Mutating a nanobody against an RNA polymerase alpha subunit domain protein

The target is an RNA polymerase alpha subunit C-terminal domain-containing protein from Sphingobacteriaceae.

Target sequence: MPYAEIILNTPITGLEFSEEFKRKAMQLGFHSLTGLLEHQPSELLKFPGFGYRMLTEYISFMEKEKLGKYIMP

Starting nanobody, numbered sequentially along the chain: QVQLQESGGGLVQAGGSLRLSCTYSGQISSIALLGWFRQAPGKERETVATIATRSGLIQYADAVKGRFTISRDNAKDTVYLEMNSLKPEDTAVYYCASGVYGRGGTVTENWGQGTQVTVSS

The two are predicted to dock like this:
Amino acid sequence: MPYAEIILNTPITGLEFSEEFKRKAMQLGFHSLTGLLEHQPSELLKFPGFGYRMLTEYISFMEKEKLGKYIMP
Amino acid sequence: QVQLQESGGGLVQAGGSLRLSCTYSGQISSIALLGWFRQAPGKERETVATIATRSGLIQYADAVKGRFTISRDNAKDTVYLEMNSLKPEDTAVYYCASGVYGRGGTVTENWGQGTQVTVSS
């Protein structure tokens, strides 16, 4: 199974996000990266508690894992 | 740490244009995301535009799409916001900010002091 597919199918709580990111994502109902990828970054920022810190962490994680190409501009 | 300094704000008539600049310094190799934000009186601060430093991924708030352009000049350690077709609703203090991605997913935010943009009718 390709590494990218493994990461995309791993729950956010099992990925190398900060504990605050995991908590906020769960509170917003985001359980997987695919849930986040359904939204443009500008849309994510409209969710309560999804601010610039959350966006920075999300984008940085995806780019580190070579998944940045899946993020809708 | 990262230090940021905005410039280029001012008074402009509706329909006009303005370019904001933000020079960043310090531990800038750790910056993962650069952004422009704005806060109008009595309103919450909102994101205007961001640019990811590794990939160049750019995003804009819906209210500014097609009118504003974010860009970087890596040689000058400067991020720009080119603002066209300005409206009175764009009146705000504009802030430049950096997101520094650290070990374990930790993010540190650094903010400039802001520059006033006033768009008159």
């Amino acid at each position: 199974m390709p590494y990218a597919e493994i990461i995309l199918n791993t729950p956010i709580t099992g990925l190398e996000f900060s504990e605050e990111f995991k908590r906020k994502a769960m509170q917003l109902g985001f359980h997987s990266l695919t849930g986040l990828l359904e939204h443009q970054p500008s849309e994510l920022l409209k969710f309560p508690g999804f601010g610039y810190r959350m966006l920075t962490e999300y984008i940085s994680f995806m780019e580190k894992e070579k998944l940045g190409k899946y993020i809708m501009p | 740490q990262v230090q940021l300094q905005e410039s280029g704000g001012g008074l402009v008539q509706a329909g006009g244009s303005l370019r904001l600049s933000c020079t960043y310094s310090g531990q800038i190799s750790s910056i993962a995301l650069l952004g422009w934000f704005r806060q109008a009186p009595g309103k919450e601060r909102e994101t205007v535009a961001t640019i990811a430093t590794r990939s160049g991924l750019i995003q804009y708030a819906d209210a500014v799409k097609g009118r504003f352009t974010i860009s970087r000049d890596n040689a000058k350690d400067t991020v720009y916001l080119e603002m066209n077709s300005l409206k009175p609703e764009d009146t705000a203090v504009y802030y430049c900010a950096s997101g520094v991605y650290g070990r374990g997913g930790t993010v540190t935010e650094n903010w400039g002091q802001g520059t006033q943009v006033t768009v008159s009718s």

Every structure and binding outcome here is a computed prediction, and nothing has been measured.

1. Q: Does L34M enhance the binder's predicted binding?
A: No, it reduces it. The binder's Leu34, in CDR1, only grazes target Tyr52, yet with methionine no reliable pose emerges. So faint a contact does not explain the loss.

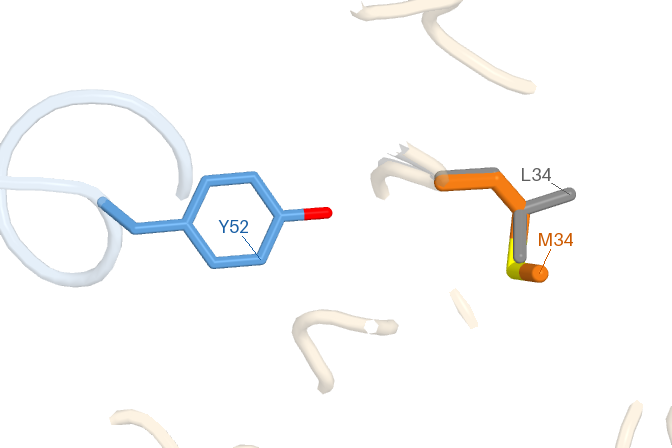
L34M on the earlier pose near target Tyr52, with the old side chain gray, the new one orange and target residues blue. In every panel, a dashed line is a polar contact in that particular model; only those that persist from model to model count as bonds in the text.

2. Q: What is the impact of L57I on predicted binding strength?
A: It decreases. In CDR2, the binder's Leu57 rests against target Ile71 and Pro73, while the isoleucine variant cannot be placed with confidence. Branching closer to the backbone may fit this nonpolar patch poorly.

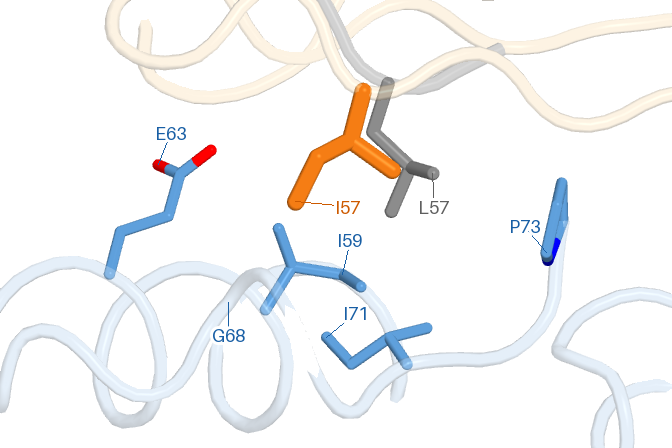
L57I with target Ile59, Glu63, Ile71 and Pro73.

3. Q: How does G99Y rate as a modification to binding?
A: Beneficial, by prediction, and it becomes the running best. The binder's Gly99, in CDR3, scarcely reaches target Tyr52 and Thr56, whereas tyrosine lies against Thr56, plausibly filling empty space. The pose shifts: binder Leu33 loses its contacts with target Tyr52 and Leu55, while binder Thr47 meets Tyr52.

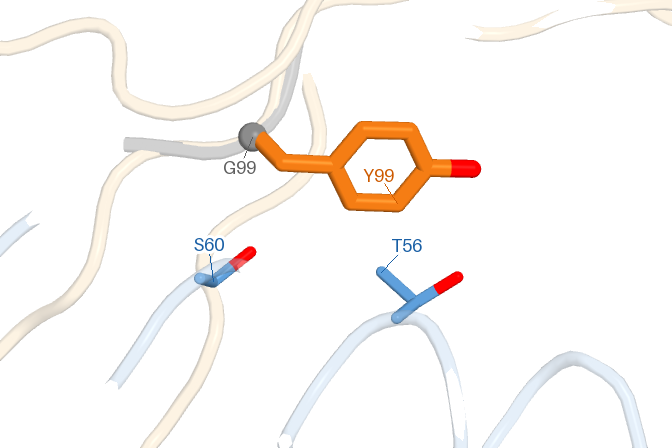
G99Y on the new pose, with target Thr56 and Ser60.

4. Q: Does A52F sacrifice predicted binding strength?
A: No, strength improves greatly, and the mutation is kept. In CDR2, the binder's Ala52 touches target Glu63; phenylalanine instead covers target Leu55 and Ile59, probably burying greasy helix surface. The pose moves again, bringing binder Phe37, Thr50 and Tyr99 against target Tyr52.

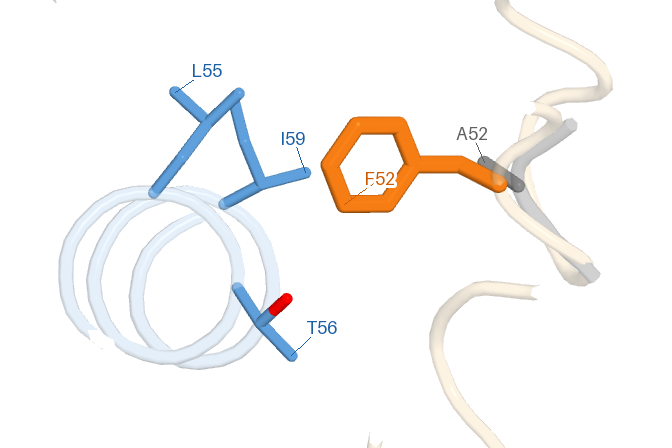
A52F on the new pose, with target Leu55, Thr56 and Ile59.

5. Q: Is L33E with L57F predicted to outperform the running best?
A: No, it underperforms badly. The binder's Leu33, in CDR1, now contacts target Tyr52, and its Leu57 contacts target Pro73. The variant has no dependable pose. A buried charge or an oversized ring could be responsible, but their effects cannot be separated.

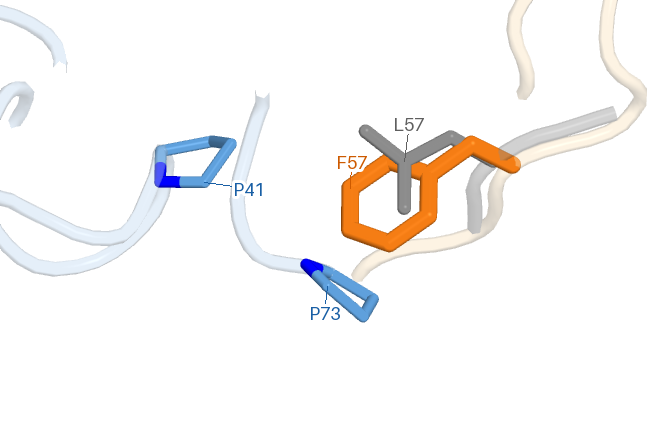
L57F on the earlier pose, with target Pro41 and Pro73.

6. Q: Does L33S with T50V enhance predicted binding?
A: No, it sharply reduces it. The binder's Ser33 stays against target Tyr52 and adds hydrogen bonds to it and Thr56. In CDR2, binder Val50 touches Tyr52 as threonine does. However, binder Tyr101 loses its hydrogen bond to target Lys64. The new bonds apparently do not compensate, though neither mutation can be blamed alone.

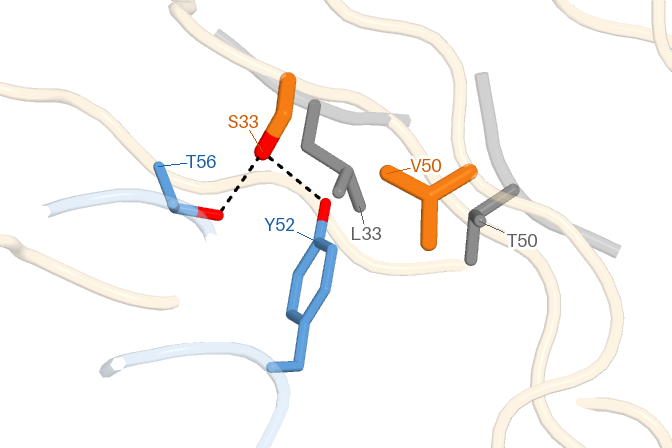
L33S and T50V with target Tyr52 and Thr56.

7. Q: What do T50H and L57S together do to predicted binding strength?
A: It falls steeply. The binder's Thr50 adjoins target Tyr52 and its Leu57 adjoins target Pro73, but the variant finds no convincing pose. Histidine may crowd the tyrosine, or serine may leave the proline uncovered.

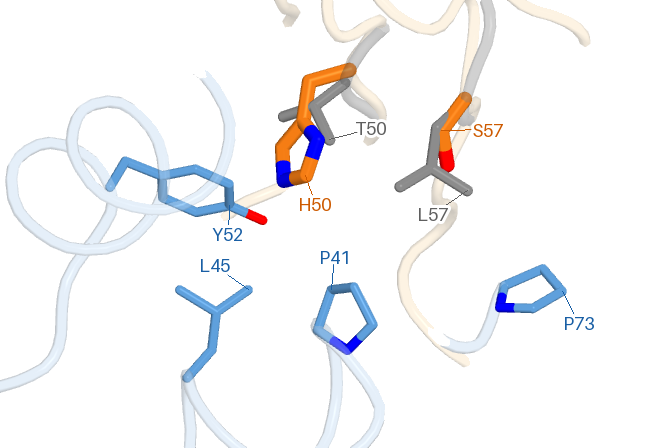
T50H and L57S on the earlier pose, with target Pro41, Leu45, Tyr52 and Pro73.

8. Q: How does G104T rate as a change to binding?
A: Harmful, the prediction suggests. The binder's Gly104, in CDR3, forms a backbone-to-backbone hydrogen bond with target Ser18. Threonine loses it and only brushes target Phe17 and Ser18. The bond may need glycine's flexibility.

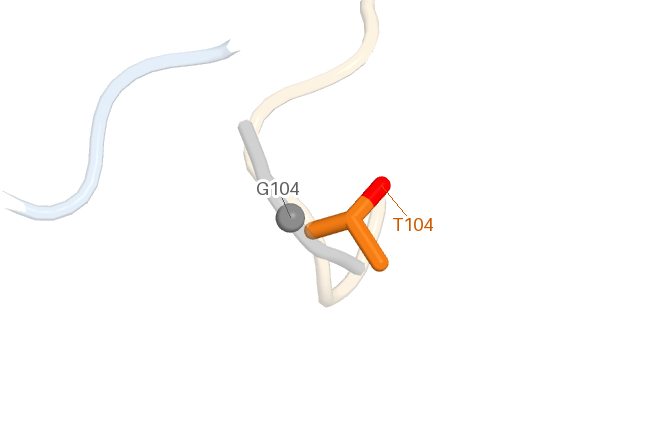
G104T, with no target residue near enough to be drawn.

9. Q: Does A32K sacrifice predicted binding strength?
A: Yes, heavily. The binder's Ala32, in CDR1, makes marginal contact with target Thr56 and Ser60. Lysine hydrogen bonds to target Tyr3 and forms a salt bridge with Glu65, but in a different pose. The long, charged side chain may not fit the previous arrangement.

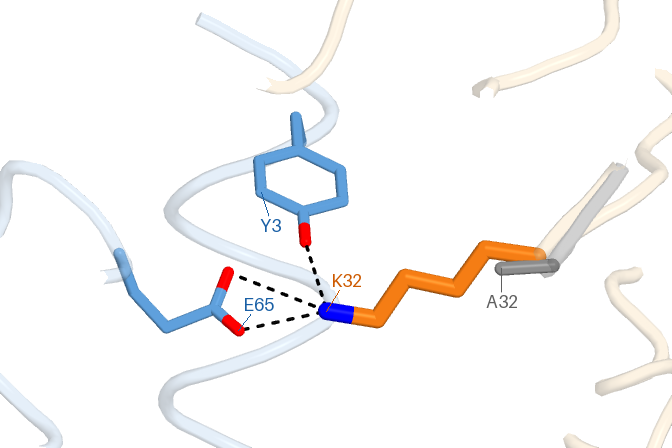
A32K on the new pose, with target Tyr3 and Glu65.

10. Q: Is G105L expected to outperform the running best?
A: No, it falls far short. The binder's Gly105, in CDR3, hardly meets target Ser18 and Glu57. Leucine reaches target Glu16, Phe17 and Ser18, but the hydrogen bonds from binder Tyr101 to target Lys64 and binder Gly104 to target Ser18 disappear. The bulk probably displaces the loop.

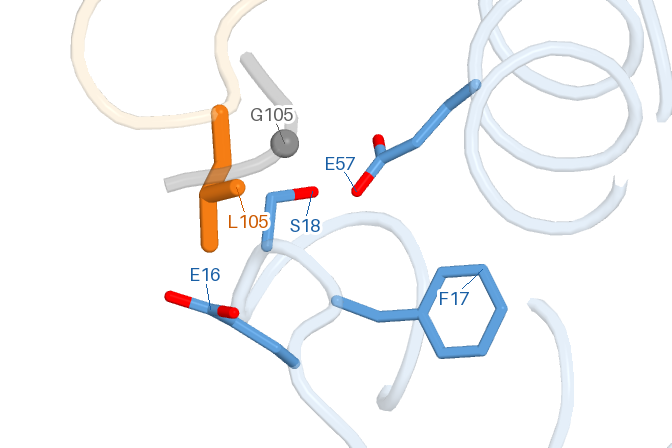
G105L with target Glu16, Phe17, Ser18 and Glu57.

11. Q: Does L33G enhance predicted binding?
A: No, it greatly reduces it. The binder's Leu33 leans on target Tyr52, while glycine keeps no stable contact. Polar contacts appear elsewhere, including a salt bridge from binder Asp62 to target Lys46, but seem a poor exchange. Together with rounds 5 and 6, this suggests that the position needs nonpolar bulk.

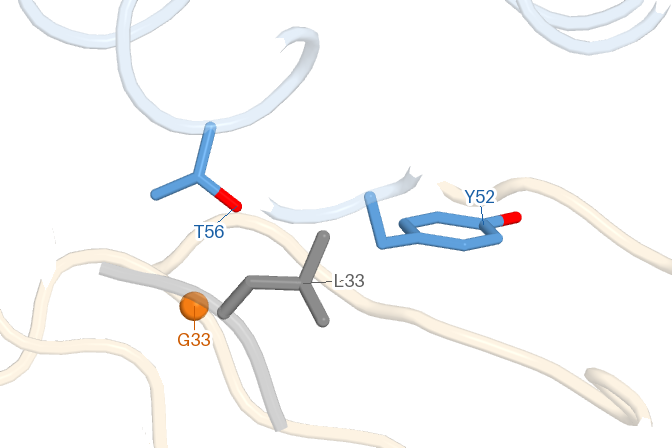
L33G with target Tyr52 and Thr56.

12. Q: What is the impact of Y101W on predicted binding strength?
A: It drops substantially. In CDR3, the binder's Tyr101 lies along target Glu57 and Ser60 and hydrogen bonds to Lys64. Tryptophan touches these residues and target Phe61 too, but lacks the hydroxyl and loses the bond. That bond seems to matter more than added surface.

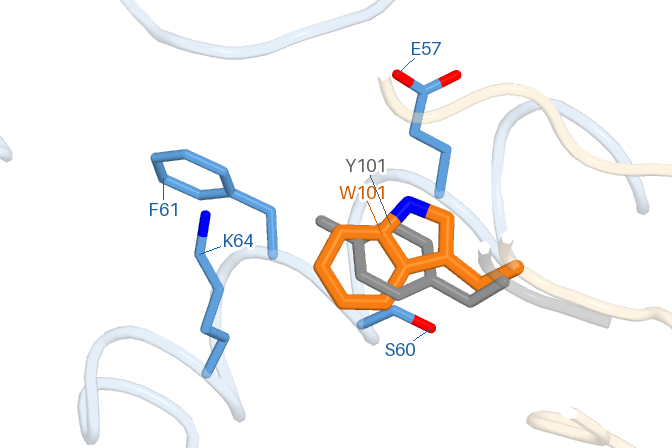
Y101W with target Glu57, Ser60, Phe61 and Lys64.

13. Q: How does F52L rate as a modification to binding?
A: Very harmful, by prediction. The binder's Phe52 spans target Leu55 and Ile59, whereas leucine reaches only Ile59. Binder Tyr101 and Gly104 also lose their hydrogen bonds to the target. Like alanine, leucine appears too small for this patch.

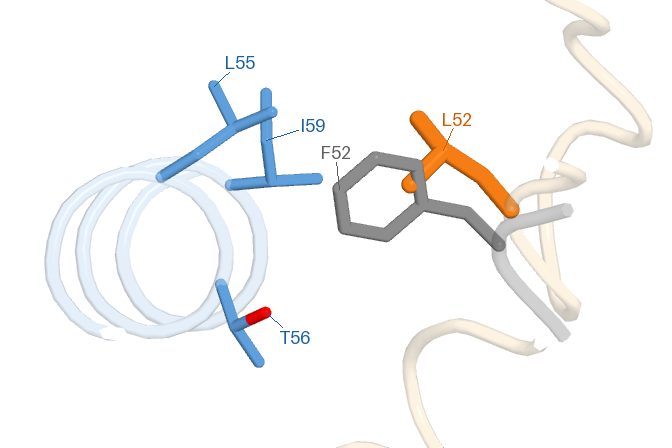
F52L with target Leu55, Thr56 and Ile59.

14. Q: Does Y99F sacrifice predicted binding strength?
A: Yes, a great deal. The binder's Phe99 touches target Tyr52, Arg53 and Thr56, just as Tyr99 does, so local contacts do not explain the drop. Binder Tyr101 again loses its bond to target Lys64, hinting that the Tyr99 hydroxyl helps position CDR3.

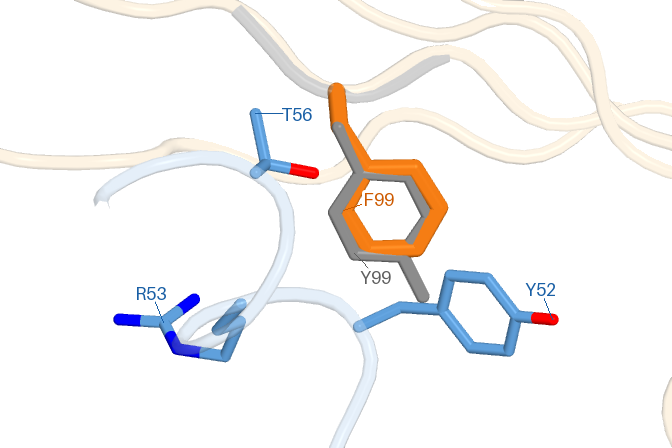
Y99F with target Tyr52, Arg53 and Thr56.

15. Q: Is S55I with E109D predicted to outperform the running best?
A: Yes, and both mutations are carried forward. In CDR2, the binder's Ser55 hydrogen bonds to target Glu63; isoleucine trades that bond for packing against target Ile59 and Glu63, plausibly extending the nonpolar cover beside binder Phe52. In CDR3, binder Asp109 keeps glutamate's salt bridge to target Arg53. This round alone cannot divide the credit.

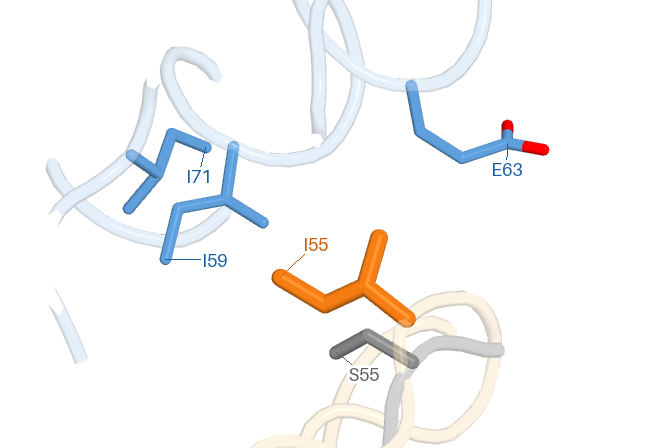
S55I with target Ile59, Glu63 and Ile71.

16. Q: Does G105L enhance predicted binding in the updated running best?
A: No, it reduces it. The binder's leucine again replaces glycine's faint contacts with packing against target Glu16, Phe17 and Ser18, and binder Tyr101 again loses its bond to target Lys64. The repeat supports the idea that bulk here disturbs CDR3.

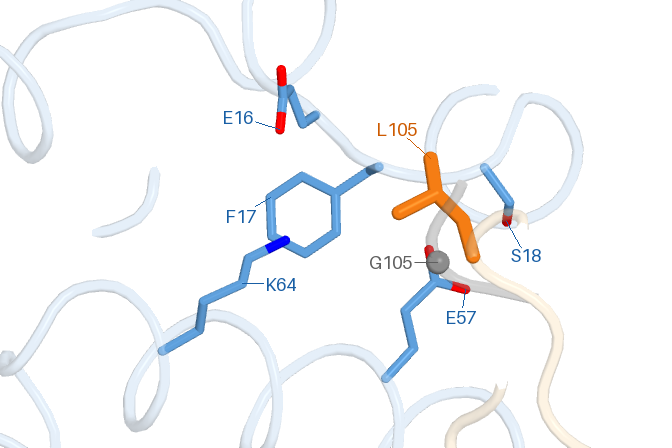
G105L with target Glu16, Phe17, Ser18, Glu57 and Lys64.

17. Q: What is the impact of D109E on predicted binding strength?
A: It is essentially unaffected, so the running best keeps Asp109. Either acid forms a salt bridge to target Arg53, with some contacts rearranging elsewhere. Because this reversal leaves Ile55 in the binder, S55I most likely accounts for the gain in round 15.

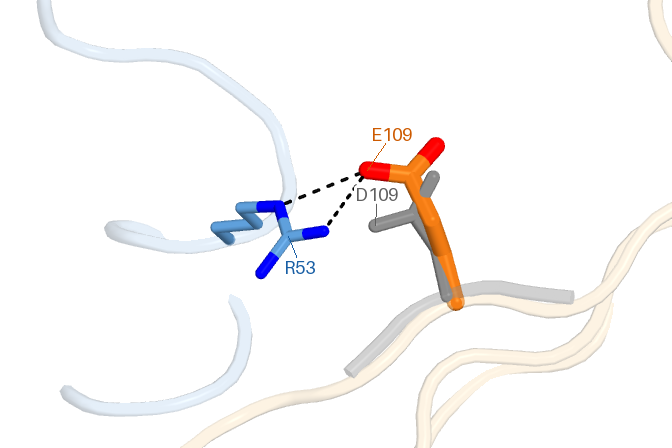
D109E with target Arg53.

The overall best design carries A52F, S55I, G99Y and E109D. It is predicted to bind far better than the starting nanobody, with a confidently modelled interface.

Final sequence: QVQLQESGGGLVQAGGSLRLSCTYSGQISSIALLGWFRQAPGKERETVATIFTRIGLIQYADAVKGRFTISRDNAKDTVYLEMNSLKPEDTAVYYCASYVYGRGGTVTDNWGQGTQVTVSS

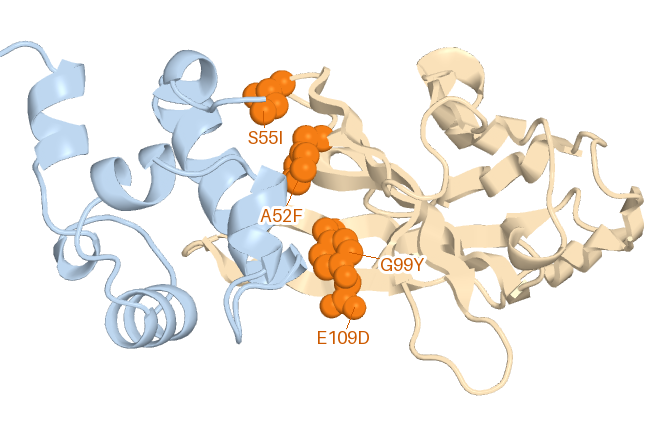
The final complex, with the target pale blue, the binder pale orange and side chains that differ from the start as orange spheres.

What does this target want from a binder? The predictions favor close, largely nonpolar cover of its helical face. Target Tyr52 is surrounded by binder Leu33, Phe37, Thr47, Thr50 and Tyr99, with position 33 preferring leucine and 99 tyrosine. Target Leu55 and Ile59 suit a large aromatic at binder position 52, helped by isoleucine at 55, while binder Leu57 covers target Pro41 and Pro73. Among polar contacts, the predictions favor binder Tyr101 bonding to target Lys64, and accept either acid at binder position 109 opposite target Arg53.

They disfavor shrinking the binder's Leu33 or Phe52, swapping its Leu34 or Leu57 even for similar residues, placing lysine at 32, removing the hydroxyl of Tyr99 or Tyr101, and adding bulk at Gly104 or Gly105. Extra contacts repeatedly fail to improve predicted binding when they come at the cost of the bond to target Lys64.